A small protein binder for the bacterial transport protein LptC

The target was the periplasmic protein LptC from Cytophagales, part of the machinery that carries lipopolysaccharide to the outer membrane of bacteria. The binder was a single chain of 65 residues, with a helix followed by strands. All structures and binding effects described here were computed from models, and none has been tested by experiment.

Target sequence: MREAEHVEMFYSEAQVVKVKMLADLVYEFQNGDREFPKGIYLEFFDETGNLSSTLRANHAYYFKNEDQWRARGKVEVINLAKNEQLNTEELFWRPTKEEIHTESFVTIRMQNEVIYGEGLEAKQDMSSYTIKKPQGEFTIEENETPR

Starting binder sequence: MNELKDYSKLEDDKFYTDSELIQIGLNKILSESERVKTYKLPNGYILKVIQISDDRYILVKYKLR

Structure prediction before any mutation:
Amino acid sequence: MREAEHVEMFYSEAQVVKVKMLADLVYEFQNGDREFPKGIYLEFFDETGNLSSTLRANHAYYFKNEDQWRARGKVEVINLAKNEQLNTEELFWRPTKEEIHTESFVTIRMQNEVIYGEGLEAKQDMSSYTIKKPQGEFTIEENETPR
Amino acid sequence: MNELKDYSKLEDDKFYTDSELIQIGLNKILSESERVKTYKLPNGYILKVIQISDDRYILVKYKLR
Repeated sequence: MREAEHVEMFYSEAQVVKVKMLADLVYEFQNGDREFPKGIYLEFFDETGNLSSTLRANHAYYFKNEDQWRARGKVEVINLAKNEQLNTEELFWRPTKEEIHTESFVTIRMQNEVIYGEGLEAKQDMSSYTIKKPQGEFTIEENETPR
Repeated sequence: MNELKDYSKLEDDKFYTDSELIQIGLNKILSESERVKTYKLPNGYILKVIQISDDRYILVKYKLR
């Protein structure tokens, strides 16, 4: 097992940075798996190089054989253009498909509304998503959210 | 030539070609394979450049513990 600190990773395509990752601590195992015990922060960029969405979590694991990431602990995904936020406790990310998914409980907060349910499939920037088992919704009024 | 130690010219979110790395003094390679080049930076940092295809790169900057 090797340990690395202050990790910055940039994935680029056609000379445009598409993904940036920050992690304060990474463990790399002999099988090529990686663990992020202090969490991760991801930035996803659109085709023009503008920041499109962010993902943060308290812990992550990268499964090399599946080329798949697992985020755990207060997982938060924000679509910046829509100002919409997904929250969950566990989320999987497949970079080659540019998709995220979970079987856990999810909430999606919009300007005046929260929707929730069990499970989600989405684009990594939350430009589109489907809640697998919708359970309900409620409206956020200004008098319901003290500031 | 000590251009290897001038890391102030690296931009965090910029893709660099081999020629650009040489021009800013990052020409000391720790290891090289067909698709992976590893460079030593100041203060114990390592830069790994992974070429996936002709126009797809991963840059990883980190410090070993």

The starting design could not be placed on the target with confidence, so its contacts were unknown. It served as the first best design so far, against which the edits were judged.

The first mutant carried the edit Arg56 to Tyr, in the binder's third strand. What Arg56 touched was not known. Relative to the best design so far, the mutant was predicted to be a poorer binder of the target, and the start was kept. Tyr56 had no reliable placement either. The edit exchanged a positive charge for a neutral aromatic ring, and the lost charge may have mattered.

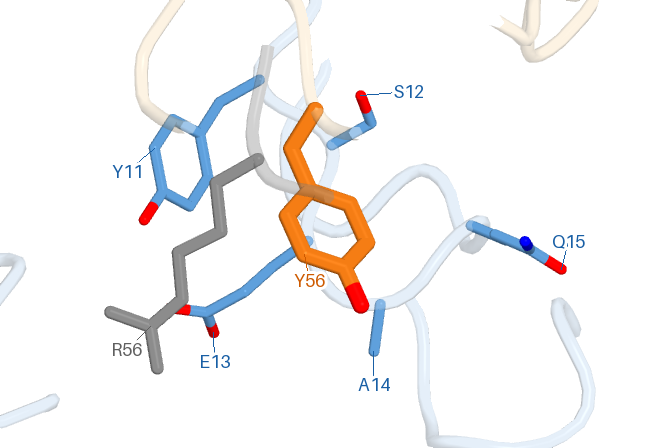
Close-up of the edit Arg56 to Tyr, with the old side chain in gray, the new one in orange and target residues Tyr11, Ser12, Glu13, Ala14 and Gln15 in blue. Only one of the repeated predictions is pictured each time, with dashes for its possible hydrogen bonds; some don't hold up in repeat predictions, and the text doesn't count them.

The next mutant combined Asp12 to Glu, in a loop before the helix, with Lys61 to Tyr, in the third strand. Neither original residue had a known partner. The double mutant's engagement with the target was predicted to fade, so the start stayed in place. No dependable contacts emerged. Glutamate kept the charge at 12 while tyrosine removed one at 61, but the two effects could not be separated.

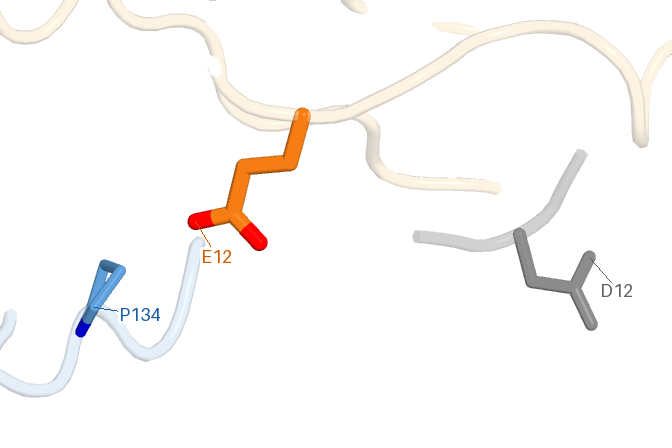
Close-up of the edit Asp12 to Glu, the old binder laid onto the new pose, with target residue Pro134.

Lys61 to Arg was then tried alone, again from a residue whose contacts were unresolved. Affinity was predicted to be about level with that of the best design so far, and the edit was not carried forward. The position of Arg61 remained uncertain. Both side chains are long and positively charged, which may explain the small effect.

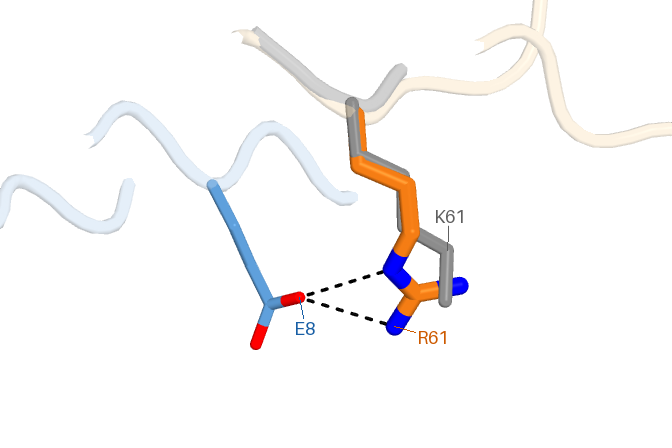
Close-up of the edit Lys61 to Arg, with target residue Glu8.

Another mutant paired Ile58 to Lys, in the third strand, with Arg65 to Lys, at the chain's end. The contacts of both original residues were unknown. The modelled result was a loss in binding, and the start was retained. The new lysines could not be placed reliably. The edit at 58 put a charge where there had been a greasy side chain, whereas the edit at 65 kept its charge. That makes the first the larger chemical change, though not the proven cause.

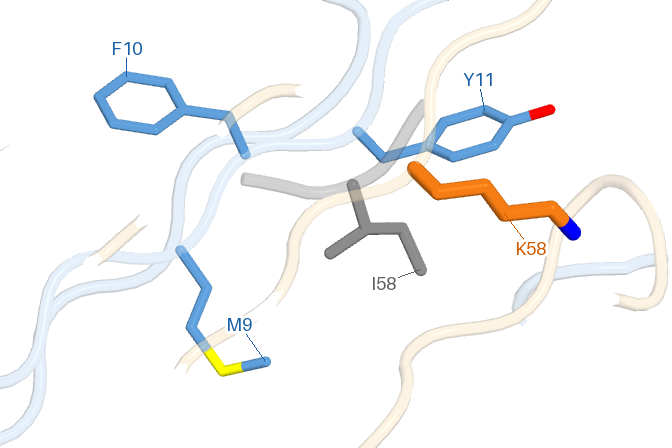
Close-up of the edit Ile58 to Lys, with target residues Met9, Phe10 and Tyr11.

Leu64 to Ile changed a residue near the chain's end, also without known contacts. The prediction was a near match for the best design so far, which stayed unchanged. Ile64 gave no clear contacts. The two side chains are equally greasy and contain the same number of atoms, which fits so small an effect.

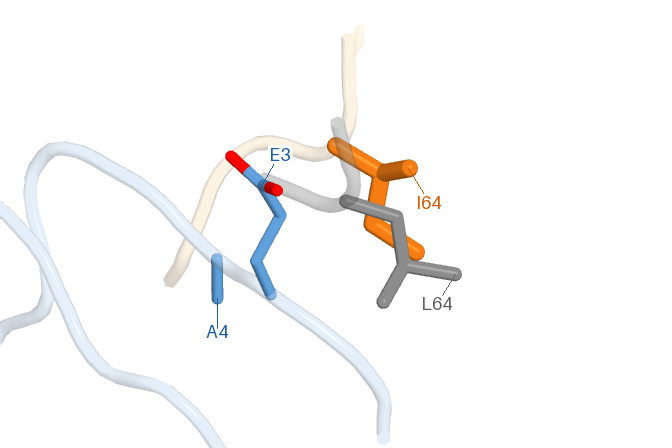
Close-up of the edit Leu64 to Ile, with target residues Glu3 and Ala4.

Val60 to Gln replaced a third-strand residue whose surroundings were unresolved. The mutant was expected to be outperformed by the best design so far, and the edit was dropped. Gln60 had no trustworthy placement. A polar side chain in place of a greasy one may have cost favorable packing.

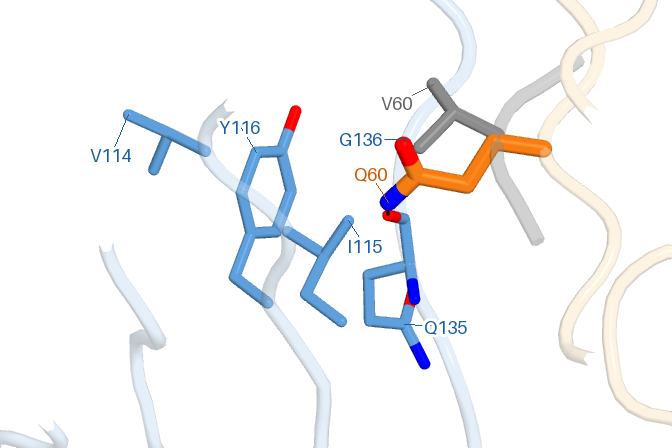
Close-up of the edit Val60 to Gln, the old binder laid onto the new pose, with target residues Val114, Ile115, Tyr116, Gln135 and Gly136.

Asp12 to Glu returned in a mutant that also carried Lys63 to Asp, in the third strand. Neither original residue had a defined contact. Affinity was predicted to diminish, and the start was kept. The new residues were not confidently placed. The edit at 63 reversed a charge, which could be costly, but the pair did not show which edit was responsible.

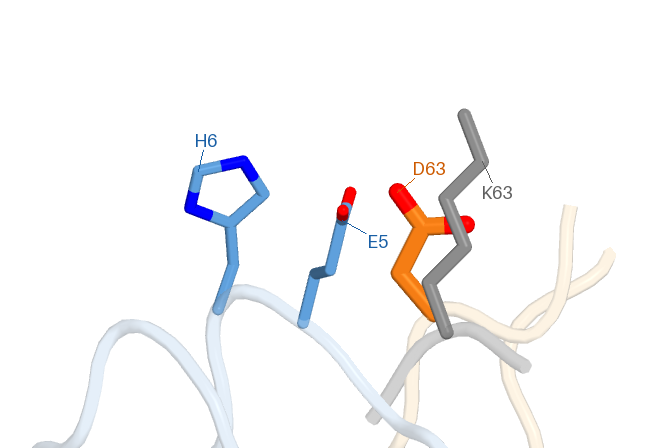
Close-up of the edit Lys63 to Asp, with target residues Glu5 and His6.

The following mutant joined Leu30 to Phe, in the helix, with Leu59 to Tyr, in the third strand. The contacts of both leucines were unknown. Together the edits were predicted to produce a gain in binding, and both were carried forward. Tyr59 now paired with the target's Phe10 through backbone hydrogen bonding and rested against its ring, while Phe30 held no lasting contact. Two aromatic side chains meeting may have helped, although the edits were not tested apart.

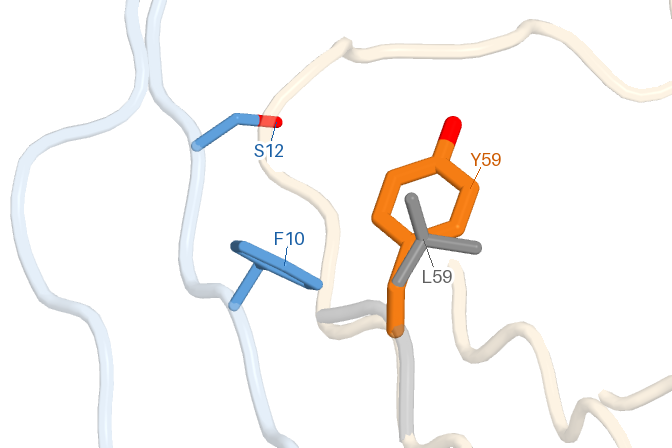
Close-up of the edit Leu59 to Tyr, with target residues Phe10 and Ser12.

On this new best design so far, Tyr59 to Pro was combined with Lys63 to Arg. Tyr59 had its backbone and ring contacts with the target's Phe10, and Lys63 paired backbone to backbone with the target's Glu5. The double mutant was predicted to be a much poorer binder, so neither edit was kept. Confidence in the placement was lost. Proline lacks the backbone N–H group that strand pairing commonly uses, a likely handicap, though the second edit was not separated from it.

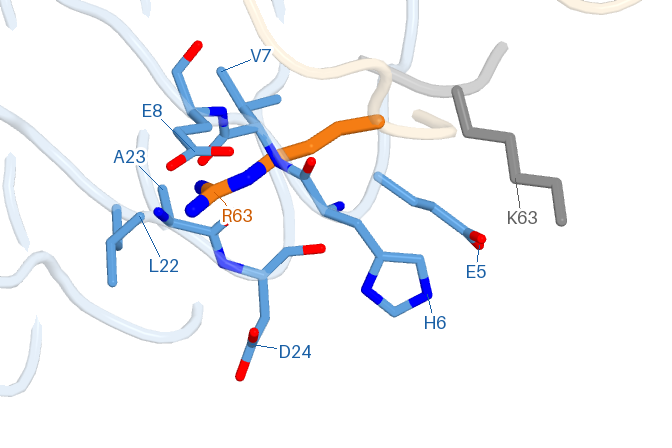
Close-up of the edit Lys63 to Arg, the variant laid onto the earlier design's pose, with target residues Glu5, His6, Val7, Glu8, Leu22, Ala23 and Asp24.

Lys61 to Gln came next. Lys61 was joined to the target's Glu8 by backbone hydrogen bonding. The mutant's engagement was predicted to fade severely, and lysine was retained. Gln61 had no dependable position. Glutamine is neutral, so losing a positive charge close to acidic Glu8 may have been the problem.

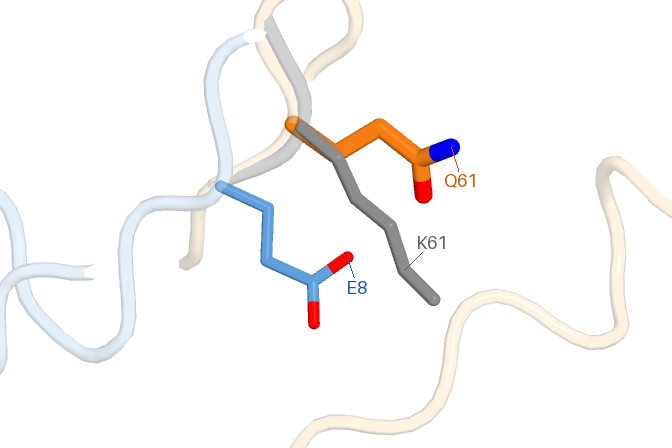
Close-up of the edit Lys61 to Gln, with target residue Glu8.

Tyr57 to Arg altered a third-strand residue that was paired through its backbone with the target's Ser12. Affinity was predicted to stand about level with that of the best design so far, and the edit was not adopted. Arg57 kept the backbone pairing. Nearby, Arg56 gained a contact with the target's Tyr11, while Asp55 lost one with Ala14. A contact made by the backbone can survive a change of side chain, which may account for the result.

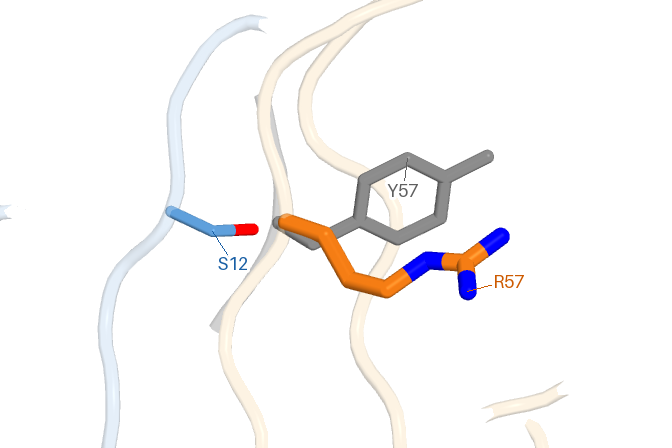
Close-up of the edit Tyr57 to Arg, with target residue Ser12.

Another mutant carried Tyr59 to Ala and Arg65 to Thr. Tyr59 paired with and lay against the target's Phe10. Arg65 paired with Glu3, formed salt bridges with Glu3 and Glu5, and touched Leu25. Binding was predicted to suffer a large loss, and both original residues stayed. No reliable contacts remained. The edits removed an aromatic ring and a positive charge, either of which could have contributed.

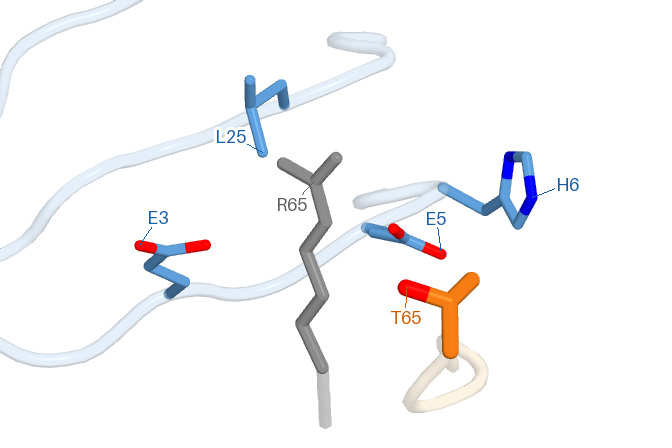
Close-up of the edit Arg65 to Thr, the variant laid onto the earlier design's pose, with target residues Glu3, Glu5, His6 and Leu25.

Arg56 to Lys was then paired with Lys61 to Arg. Arg56 hydrogen-bonded to the target's Tyr11 and lay against Glu13, while Lys61 had its backbone link to Glu8. The double mutant was predicted to match the best design so far, roughly, and was not carried forward. Lys56 touched Tyr11 and formed a salt bridge with Glu13; Arg61 kept the backbone link and added a salt bridge with Glu8. Both edits preserved positive charge, which suits the small net effect.

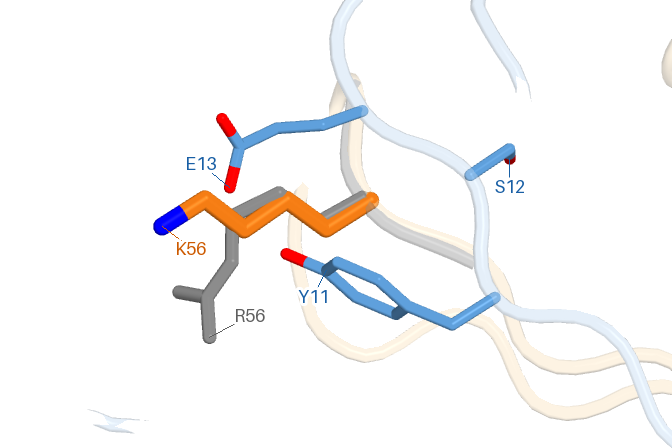
Close-up of the edit Arg56 to Lys, with target residues Tyr11, Ser12 and Glu13.

Tyr57 to Arg reappeared, now with Gly25 to Ala in the helix. Tyr57 was paired with the target's Ser12, and Gly25 had no lasting contact. This mutant was predicted to outperform the best design so far, and both edits were carried forward. Arg57 kept its backbone pairing, Ala25 still touched nothing steadily, and the binder's Ile22 now met the target's Phe10. Since Arg57 alone had made little difference, Ala25 probably helped, by itself or in combination. Alanine generally favors helices more than glycine does, a possible reason.

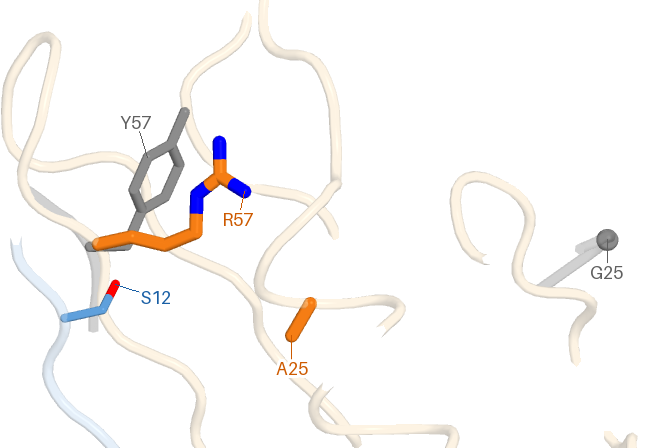
Close-up of the edits Tyr57 to Arg and Gly25 to Ala, with target residue Ser12.

Lys61 to Arg was tried again on this design, where Lys61 still paired through its backbone with the target's Glu8. Affinity was predicted to improve greatly, and Arg61 was carried forward. It kept the pairing and added a salt bridge with Glu8. The whole binder also shifted: Lys5 gained a salt bridge with the target's Asp67, and Asp18 moved from near Glu8 to rest against Val19 and Phe44. The same edit had been nearly neutral before, so its benefit seemed to depend on the surrounding design.

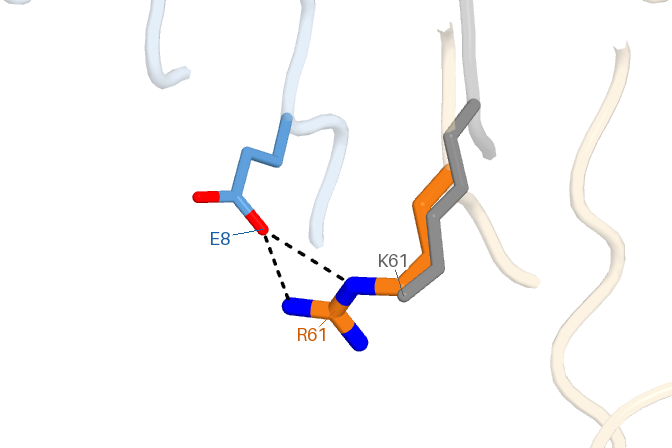
Close-up of the edit Lys61 to Arg, with target residue Glu8.

Tyr62 to Phe removed only a hydroxyl group from a third-strand residue that lay against the target's Val7. The mutant was predicted to be a far poorer binder than the best design so far, and tyrosine was kept. Phe62 touched both Ala4 and Val7, but the pose shifted, losing the Lys5 salt bridge and the Asp18 contacts. The local contacts did not explain the loss; the missing polar group may have affected how the binder settled.

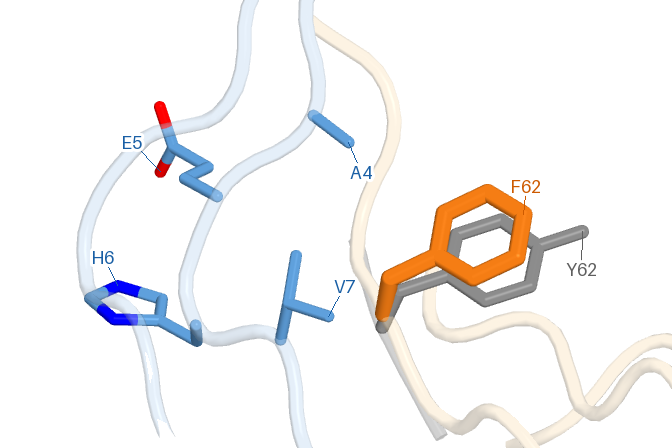
Close-up of the edit Tyr62 to Phe, with target residues Ala4, Glu5, His6 and Val7.

The overall best design therefore carried Gly25 to Ala, Leu30 to Phe, Tyr57 to Arg, Leu59 to Tyr and Lys61 to Arg. It was predicted to bind far better than the start, in a confidently modelled pose.

Final binder sequence: MNELKDYSKLEDDKFYTDSELIQIALNKIFSESERVKTYKLPNGYILKVIQISDDRRIYVRYKLR

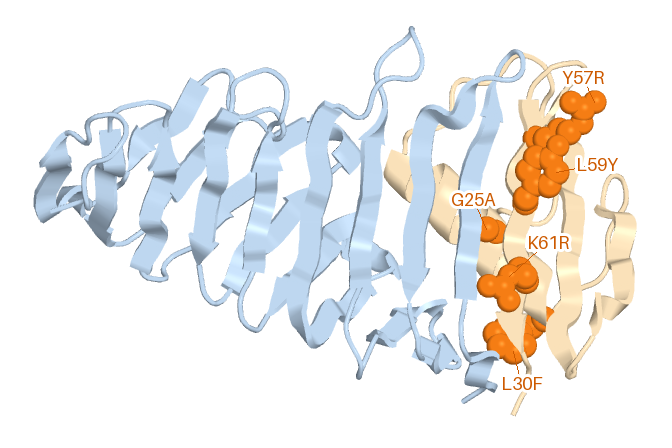
The whole final complex, with the target in pale blue, the binder in pale orange and the side chains that differ from the start as orange spheres.

The predictions favor a binder whose third strand pairs with the target's stretch from Glu3 to Ser12, backbone to backbone, at positions 57, 59, 61 and 63. Arginine suits position 61, facing Glu8; lysine was sometimes as good, but neutral glutamine was not. Positive charge also appears useful at 56, near Glu13, and at 65, near Glu3 and Glu5, though the evidence at 65 comes from paired edits. An aromatic residue at 59 can lie against Phe10. Proline and alanine there are best avoided, with the caution that each was tested beside another edit. Position 60 favors a greasy side chain over glutamine, and 58 probably does too. Tyrosine should stay at 62, and a negative charge at 63 looks unwise. On the helix, Ile22, Ala25, Leu26, Ile29 and Phe30 offer the greasy surface that meets target residues such as Met9, Val19, Met21 and Val7, so keeping that face greasy is a reasonable, though largely untested, choice.